# Nanobody mutations against molybdenum cofactor biosynthesis protein B

The starting nanobody rests its CDR3 loop on a strand and neighbouring helix of bacterial molybdenum cofactor biosynthesis protein B. CDR2 meets a lysine-rich helix, and CDR1 supplies a salt bridge between the two patches.

Target sequence: MIKAAVITISDKGSRGEREDKSGAVIKEKLSHIKAQVVAYDIVPDERDVIAKKLKSFADKANLILTTGGTGVSPRDVTPEATRDVIEKELPGFSEVMRLESFKVTPRAIGSRAVAGIYKDTLIINLPGSPKGVSECLETVLSAIPHTLDLIKGDVVDCGKDIK

Starting design: QLQLVETGGGLVKPGGSLRLSCVVSGFSISTSKMAWVRQAPGKELEWVSTIDGDDGLPYYEDSVRGRFTISTDNAKNTLYLQMSSLKPEDTAVYYCARLIIDPLRYPARYDPWGQGTQVTVSS

Every structure and binding outcome here is computed, not measured. Numbering runs sequentially along each chain, without an antibody scheme. The starting design is the current lead until another outranks it.

## Lysine 33 to glutamate

Binder Lys33 forms a salt bridge with target Asp41, so what does reversing its charge do?

Computed binding goes down sharply. The variant cannot be placed reliably, probably because two acids now repel each other.

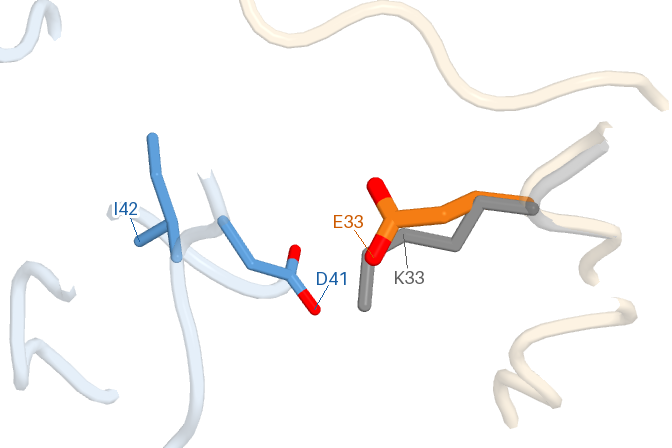
Lysine 33 to glutamate, overlaid on the earlier pose, with the old side chain gray, the new orange, and target Asp41 and Ile42 blue. Only one of the repeated predictions is pictured each time, with dashes for its possible hydrogen bonds; the text counts only contacts that most of the models share.

## Aspartate 55 to serine

Can serine replace binder Asp55, which pairs with target Lys53?

The design ranks lower. Serine only grazes Lys53, and binder Tyr59 stops packing against target Ser14. Losing the charge pair is the likely cost.

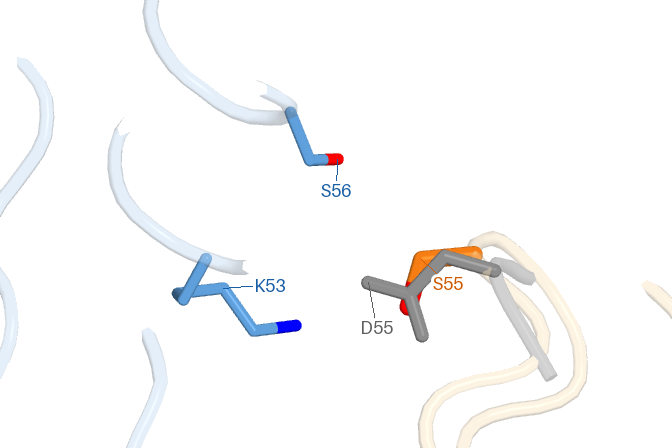
Aspartate 55 to serine, beside target Lys53 and Ser56.

## Aspartate 102 to arginine

Binder Asp102 only brushes target Tyr40, so how does arginine fare?

It is predicted to impair binding. Arginine finds no lasting partner, and the contacts leave the drop unexplained.

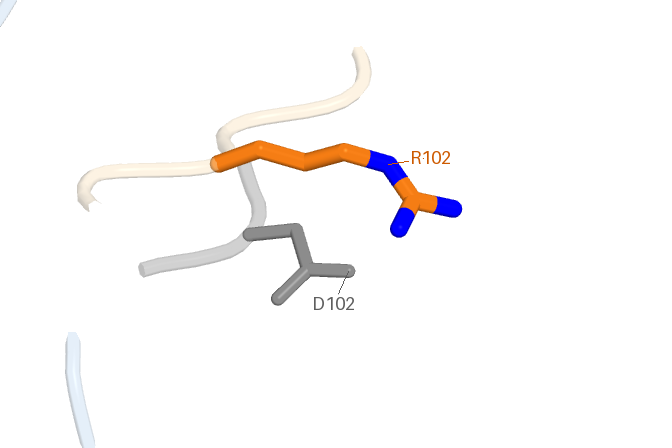
Aspartate 102 to arginine, with no target residue close enough to draw.

## Leucine 57 to arginine

What if binder Leu57, lying against target Val49 and Lys52, becomes charged?

The design ranks far lower and has no dependable pose. A positive side chain probably suits neither the nonpolar valine nor the nearby lysines.

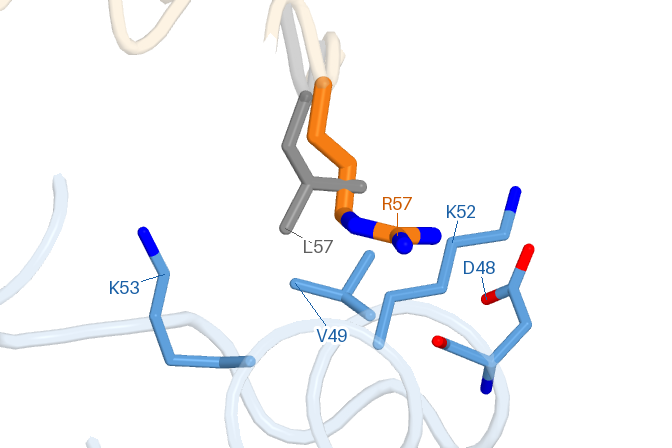
Leucine 57 to arginine, overlaid on the earlier pose near target Val49, Lys52 and Lys53.

## Isoleucine 100 to asparagine, isoleucine 101 to valine, tyrosine 106 to leucine

Binder Ile100 has no steady partner, Ile101 touches target Tyr40 and Ile42, and binder Tyr106 covers target Glu19 and Ala24. What happens when all three change?

Computed binding goes down. Asn100 stays unengaged, Val101 keeps its partners, and Leu106 scarcely reaches Glu19. Reduced packing may outweigh a new hydrogen bond from binder Tyr59 to the target backbone.

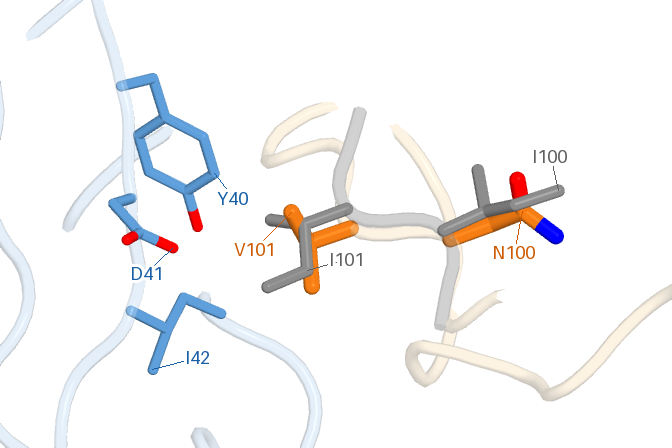
Isoleucine 101 to valine and isoleucine 100 to asparagine, with target Tyr40, Asp41 and Ile42.

## Aspartate 52 to tyrosine, tyrosine 59 to histidine, tyrosine 106 to phenylalanine

These binder positions meet target Lys53, Ser14 with Pro44, and Glu19 with Ala24, respectively. How do the replacements compare?

They come out far behind in the prediction, with no reliable pose. Removing the salt bridge to Lys53 may contribute, but no mutation is isolated.

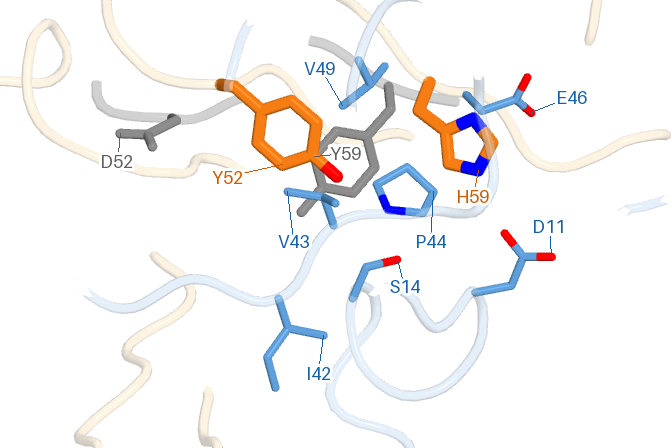
Tyrosine 59 to histidine and aspartate 52 to tyrosine, with target Ser14, Ile42 and Pro44.

## Proline 103 to isoleucine

Binder Pro103 rests on target Tyr40, so what does isoleucine do there?

The design ranks far higher and becomes the current lead. Ile103 reaches target Val6, Gly23 and Lys27 as well as Tyr40, apparently filling a hydrophobic hollow between strand and helix.

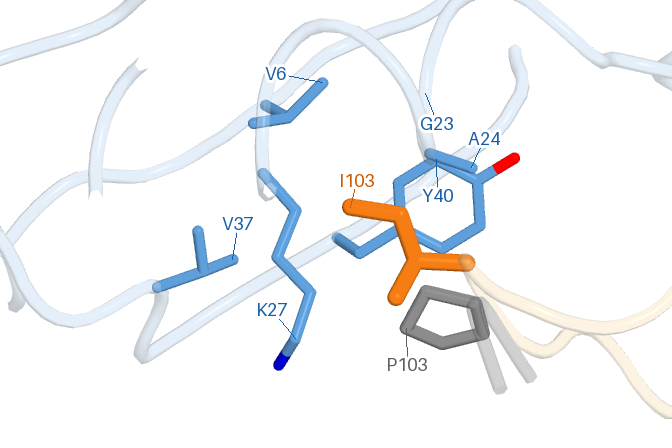
Proline 103 to isoleucine, among target Val6, Gly23, Lys27 and Tyr40.

## Leucine 57 to isoleucine, isoleucine 101 to valine

Binder Leu57 now touches target Val49, Lys52 and Lys53, while binder Ile101 lies along target Tyr40, Asp41 and Ile42. Do conservative swaps matter?

The pair is predicted to improve binding and is carried forward. Ile57 keeps the lysines but leaves Val49, and Val101 keeps its partners, so the contacts do not explain the gain.

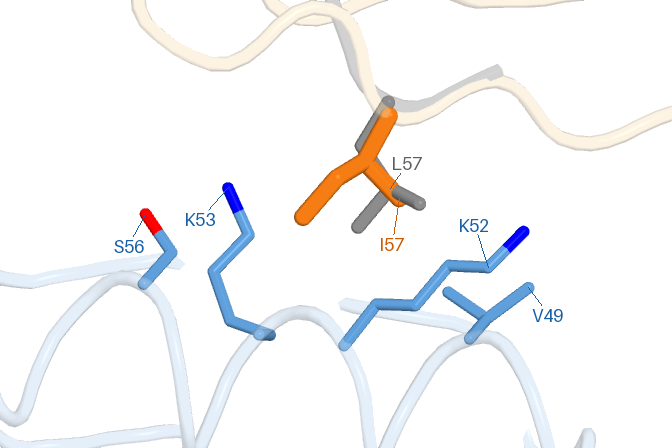
Leucine 57 to isoleucine, beside target Val49, Lys52 and Lys53.

## Proline 107 to phenylalanine

What if an aromatic ring replaces binder Pro107, which leans on target Glu19?

The design is predicted to bind more weakly. Phe107 only skims the target, and binder Asp54 and Asp55 lose their salt bridges, though other contacts form. Proline may help shape the loop.

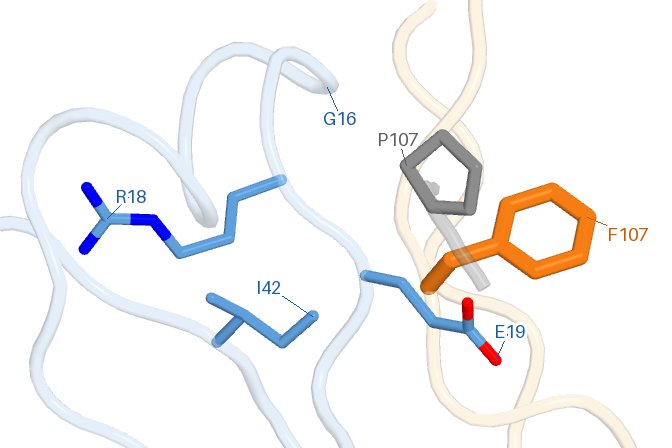
Proline 107 to phenylalanine, near target Gly16, Glu19 and Ile42.

## Aspartate 54 to glycine, valine 101 to isoleucine, leucine 104 to aspartate

Binder Asp54 pairs with target Lys60, binder Val101 lies on the strand, and binder Leu104 touches target Ala24 and Lys27. How does this combination rank?

It ranks higher and becomes the current lead. Gly54 gives up its salt bridge, the restored Ile101 keeps the strand contacts, and Asp104 forms a salt bridge with Lys27. That pairing plausibly helps, though its effect is not isolated.

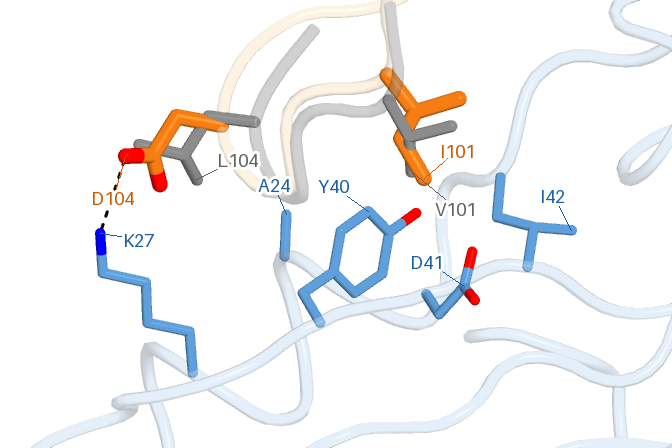
Valine 101 to isoleucine and leucine 104 to aspartate, with target Lys27, Tyr40 and Ile42.

## Isoleucine 103 to alanine, tyrosine 110 to arginine

Binder Ile103 occupies the hollow, and Tyr110 hydrogen-bonds to the backbone of target Arg15. What follows from replacing both?

Computed binding falls steeply. Ala103 gains a backbone hydrogen bond with target Ala24 but packs only against Tyr40, while binder Arg110 holds no steady contact. Either loss could be responsible.

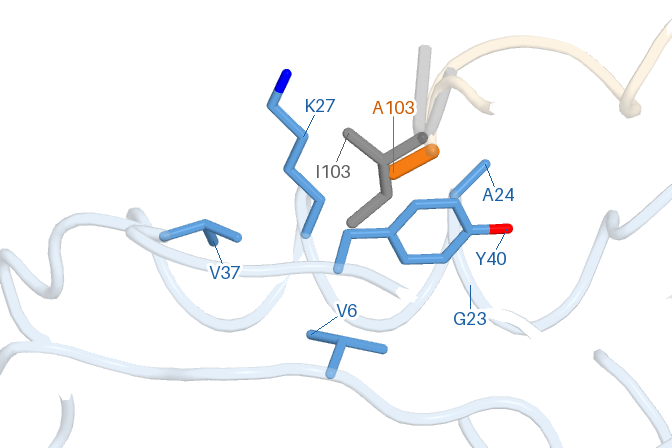
Isoleucine 103 to alanine, among target Val6, Ala24, Lys27 and Tyr40.

## Aspartate 52 to glutamate

Binder Asp52 pairs with target Lys53 and sits close to target Asp41. What does a longer acid do?

The design ranks far lower. Glu52 keeps both neighbours, but binder Asp55 switches from target Lys53 to Lys52, and binder Lys33 loses packing against Asp41. The extra length seems to disturb a closely fitted charge network.

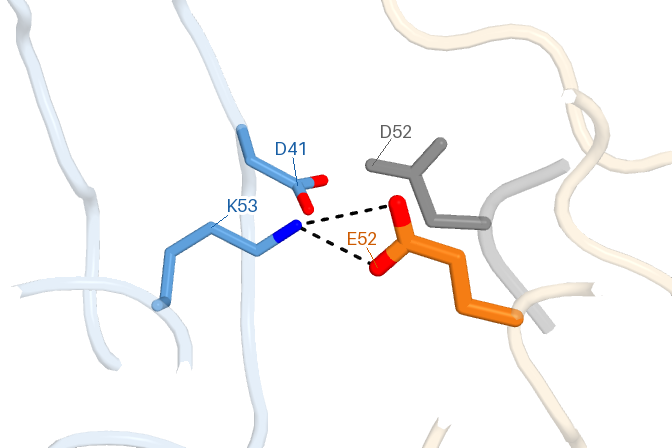
Aspartate 52 to glutamate, beside target Asp41 and Lys53.

## Lysine 33 to glutamine, isoleucine 103 to glutamine, aspartate 104 to tryptophan

These binder positions engage target Asp41, the hollow and target Lys27, respectively. What comes of changing them together?

The design is predicted to bind much more weakly. Gln33 hydrogen-bonds to Asp41, Gln103 disengages, and Trp104 covers the hollow instead. Its broad packing apparently cannot offset the losses, which include both salt bridges.

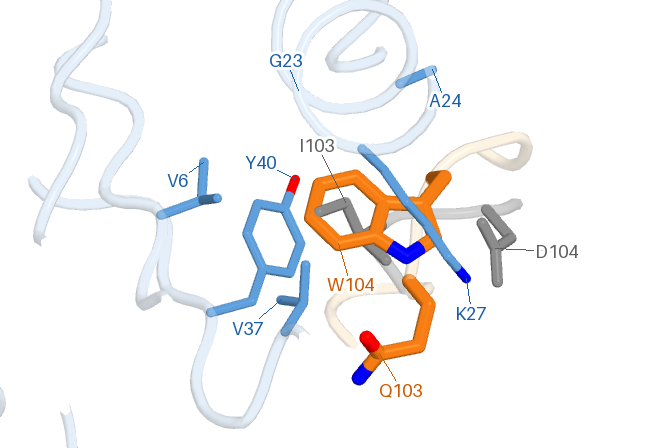
Aspartate 104 to tryptophan and isoleucine 103 to glutamine, with target Val6, Lys27, Val37 and Tyr40.

## Lysine 33 to tyrosine, tyrosine 110 to methionine

Binder Lys33 holds target Asp41 and the Ile42 backbone, while binder Tyr110 holds the backbone of target Arg15. Can tyrosine and methionine serve?

They come out far behind in the prediction. Tyr33 rests on Asp41 and hydrogen-bonds to the backbone of target Tyr40, while binder Met110 has no lasting partner. The lost polar contacts probably matter.

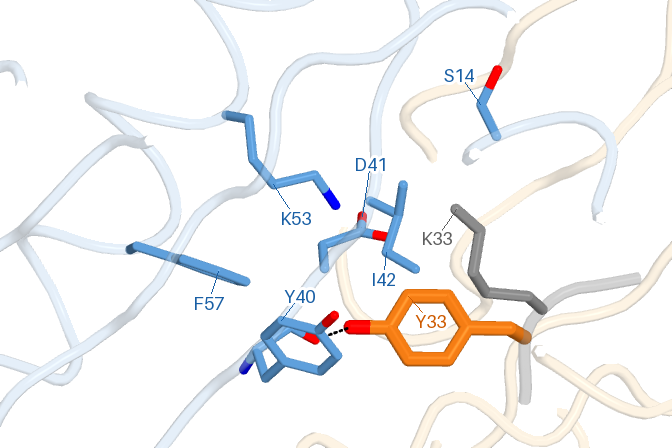
Lysine 33 to tyrosine, near target Tyr40, Asp41 and Ile42.

## Lysine 33 to arginine

What if binder Lys33, facing target Asp41 and Ile42, changes shape but stays positive?

The design ranks lower. Arginine makes the same contacts, so they offer no explanation, though its bulkier tip may fit less well.

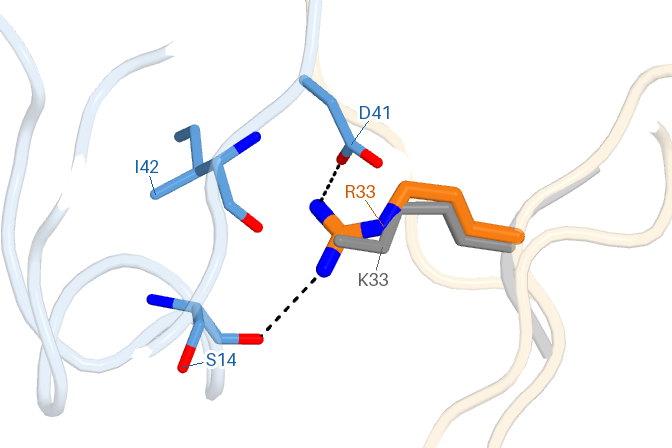
Lysine 33 to arginine, beside target Ser14, Asp41 and Ile42.

## Isoleucine 57 to tyrosine, leucine 99 to threonine, isoleucine 103 to tyrosine

Binder Ile57 lies against target Lys52 and Lys53, binder Leu99 grazes target Ser14 and Gly16, and binder Ile103 fills the hollow. How does this set fare?

Computed binding drops greatly, and no trustworthy pose emerges. The tyrosines may be too bulky, but the three effects cannot be separated.

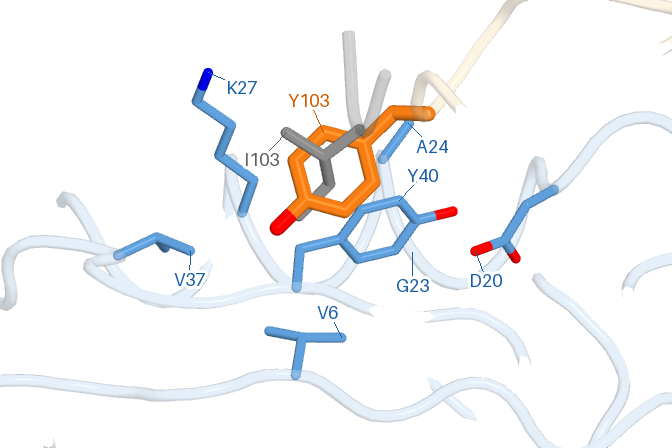
Isoleucine 103 to tyrosine, with target Val6, Gly23, Lys27 and Tyr40.

## Lysine 33 to leucine, aspartate 55 to glutamate

Binder Lys33 pairs with target Asp41, and binder Asp55 with target Lys53 and Ser56. What do these swaps bring?

The design ranks far lower. Glu55 retains the salt bridge and hydrogen bond, whereas Leu33 hardly meets Asp41, making the missing lysine the likelier cause.

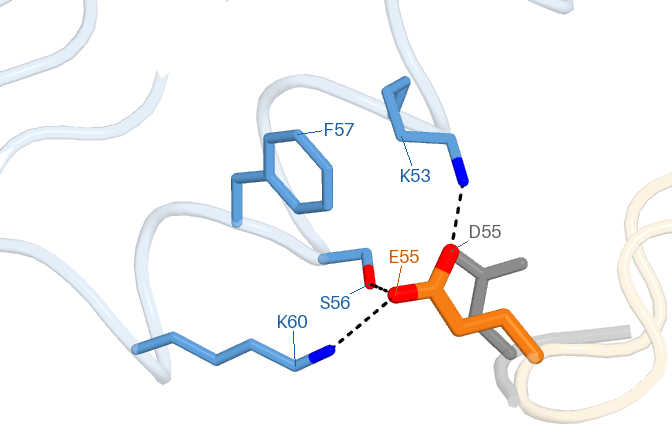
Aspartate 55 to glutamate, beside target Lys53, Ser56 and Lys60.

## Lysine 33 to glutamine

With nothing else changed, can glutamine replace binder Lys33 opposite target Asp41?

The mutation is predicted to impair binding. Glutamine hydrogen-bonds to Asp41, which probably cannot match lysine's salt bridge and backbone contact.

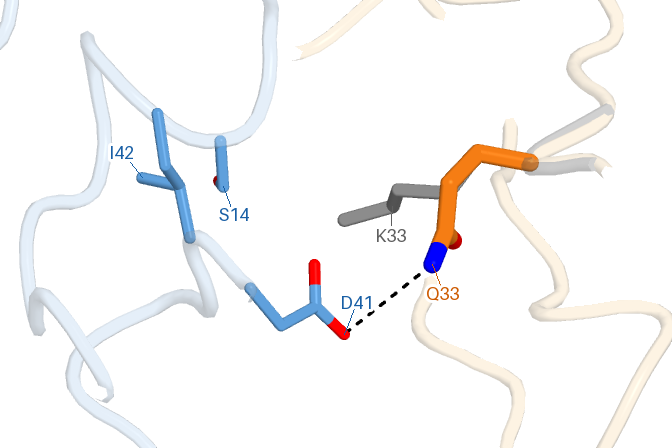
Lysine 33 to glutamine, beside target Ser14, Asp41 and Ile42.

## What does this target want from a binder?

The best design combines aspartate 54 to glycine, leucine 57 to isoleucine, proline 103 to isoleucine and leucine 104 to aspartate. It ranks far above the start, with a confidently predicted interface.

Final design: QLQLVETGGGLVKPGGSLRLSCVVSGFSISTSKMAWVRQAPGKELEWVSTIDGGDGIPYYEDSVRGRFTISTDNAKNTLYLQMSSLKPEDTAVYYCARLIIDIDRYPARYDPWGQGTQVTVSS

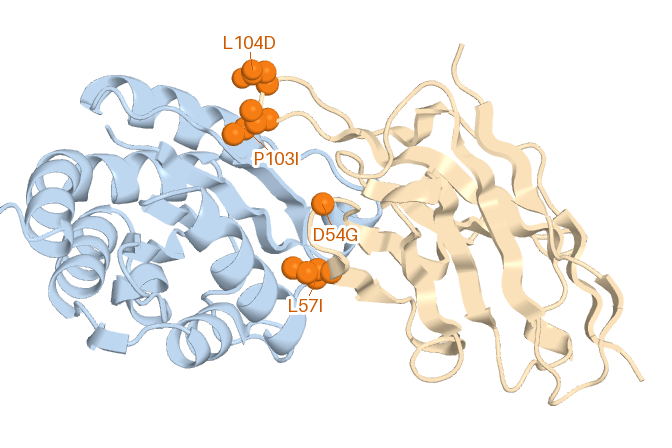
The final complex, with the target pale blue, the binder pale orange and side chains that differ from the start as orange spheres.

The predictions favor branched hydrophobic side chains on the binder: Ile103 in the hollow beside target Tyr40, isoleucine or valine at 101 along the strand, and Ile57 against the lysine-rich helix. They also favor matched charges, with binder Lys33 opposite target Asp41, binder Asp52 and Asp55 around target Lys53, and binder Asp104 beside target Lys27. Binder Trp47, Tyr59, Tyr106 and Tyr110 add contacts around these, and binder Arg65 pairs with target Glu46.

On the binder, the predictions argue against replacing Lys33, even with arginine, lengthening Asp52, neutralizing Asp55, putting arginine at 57 or 102, or exchanging Pro107 for phenylalanine. Small, polar and aromatic residues at 103 also fare poorly, though each appears only alongside other mutations.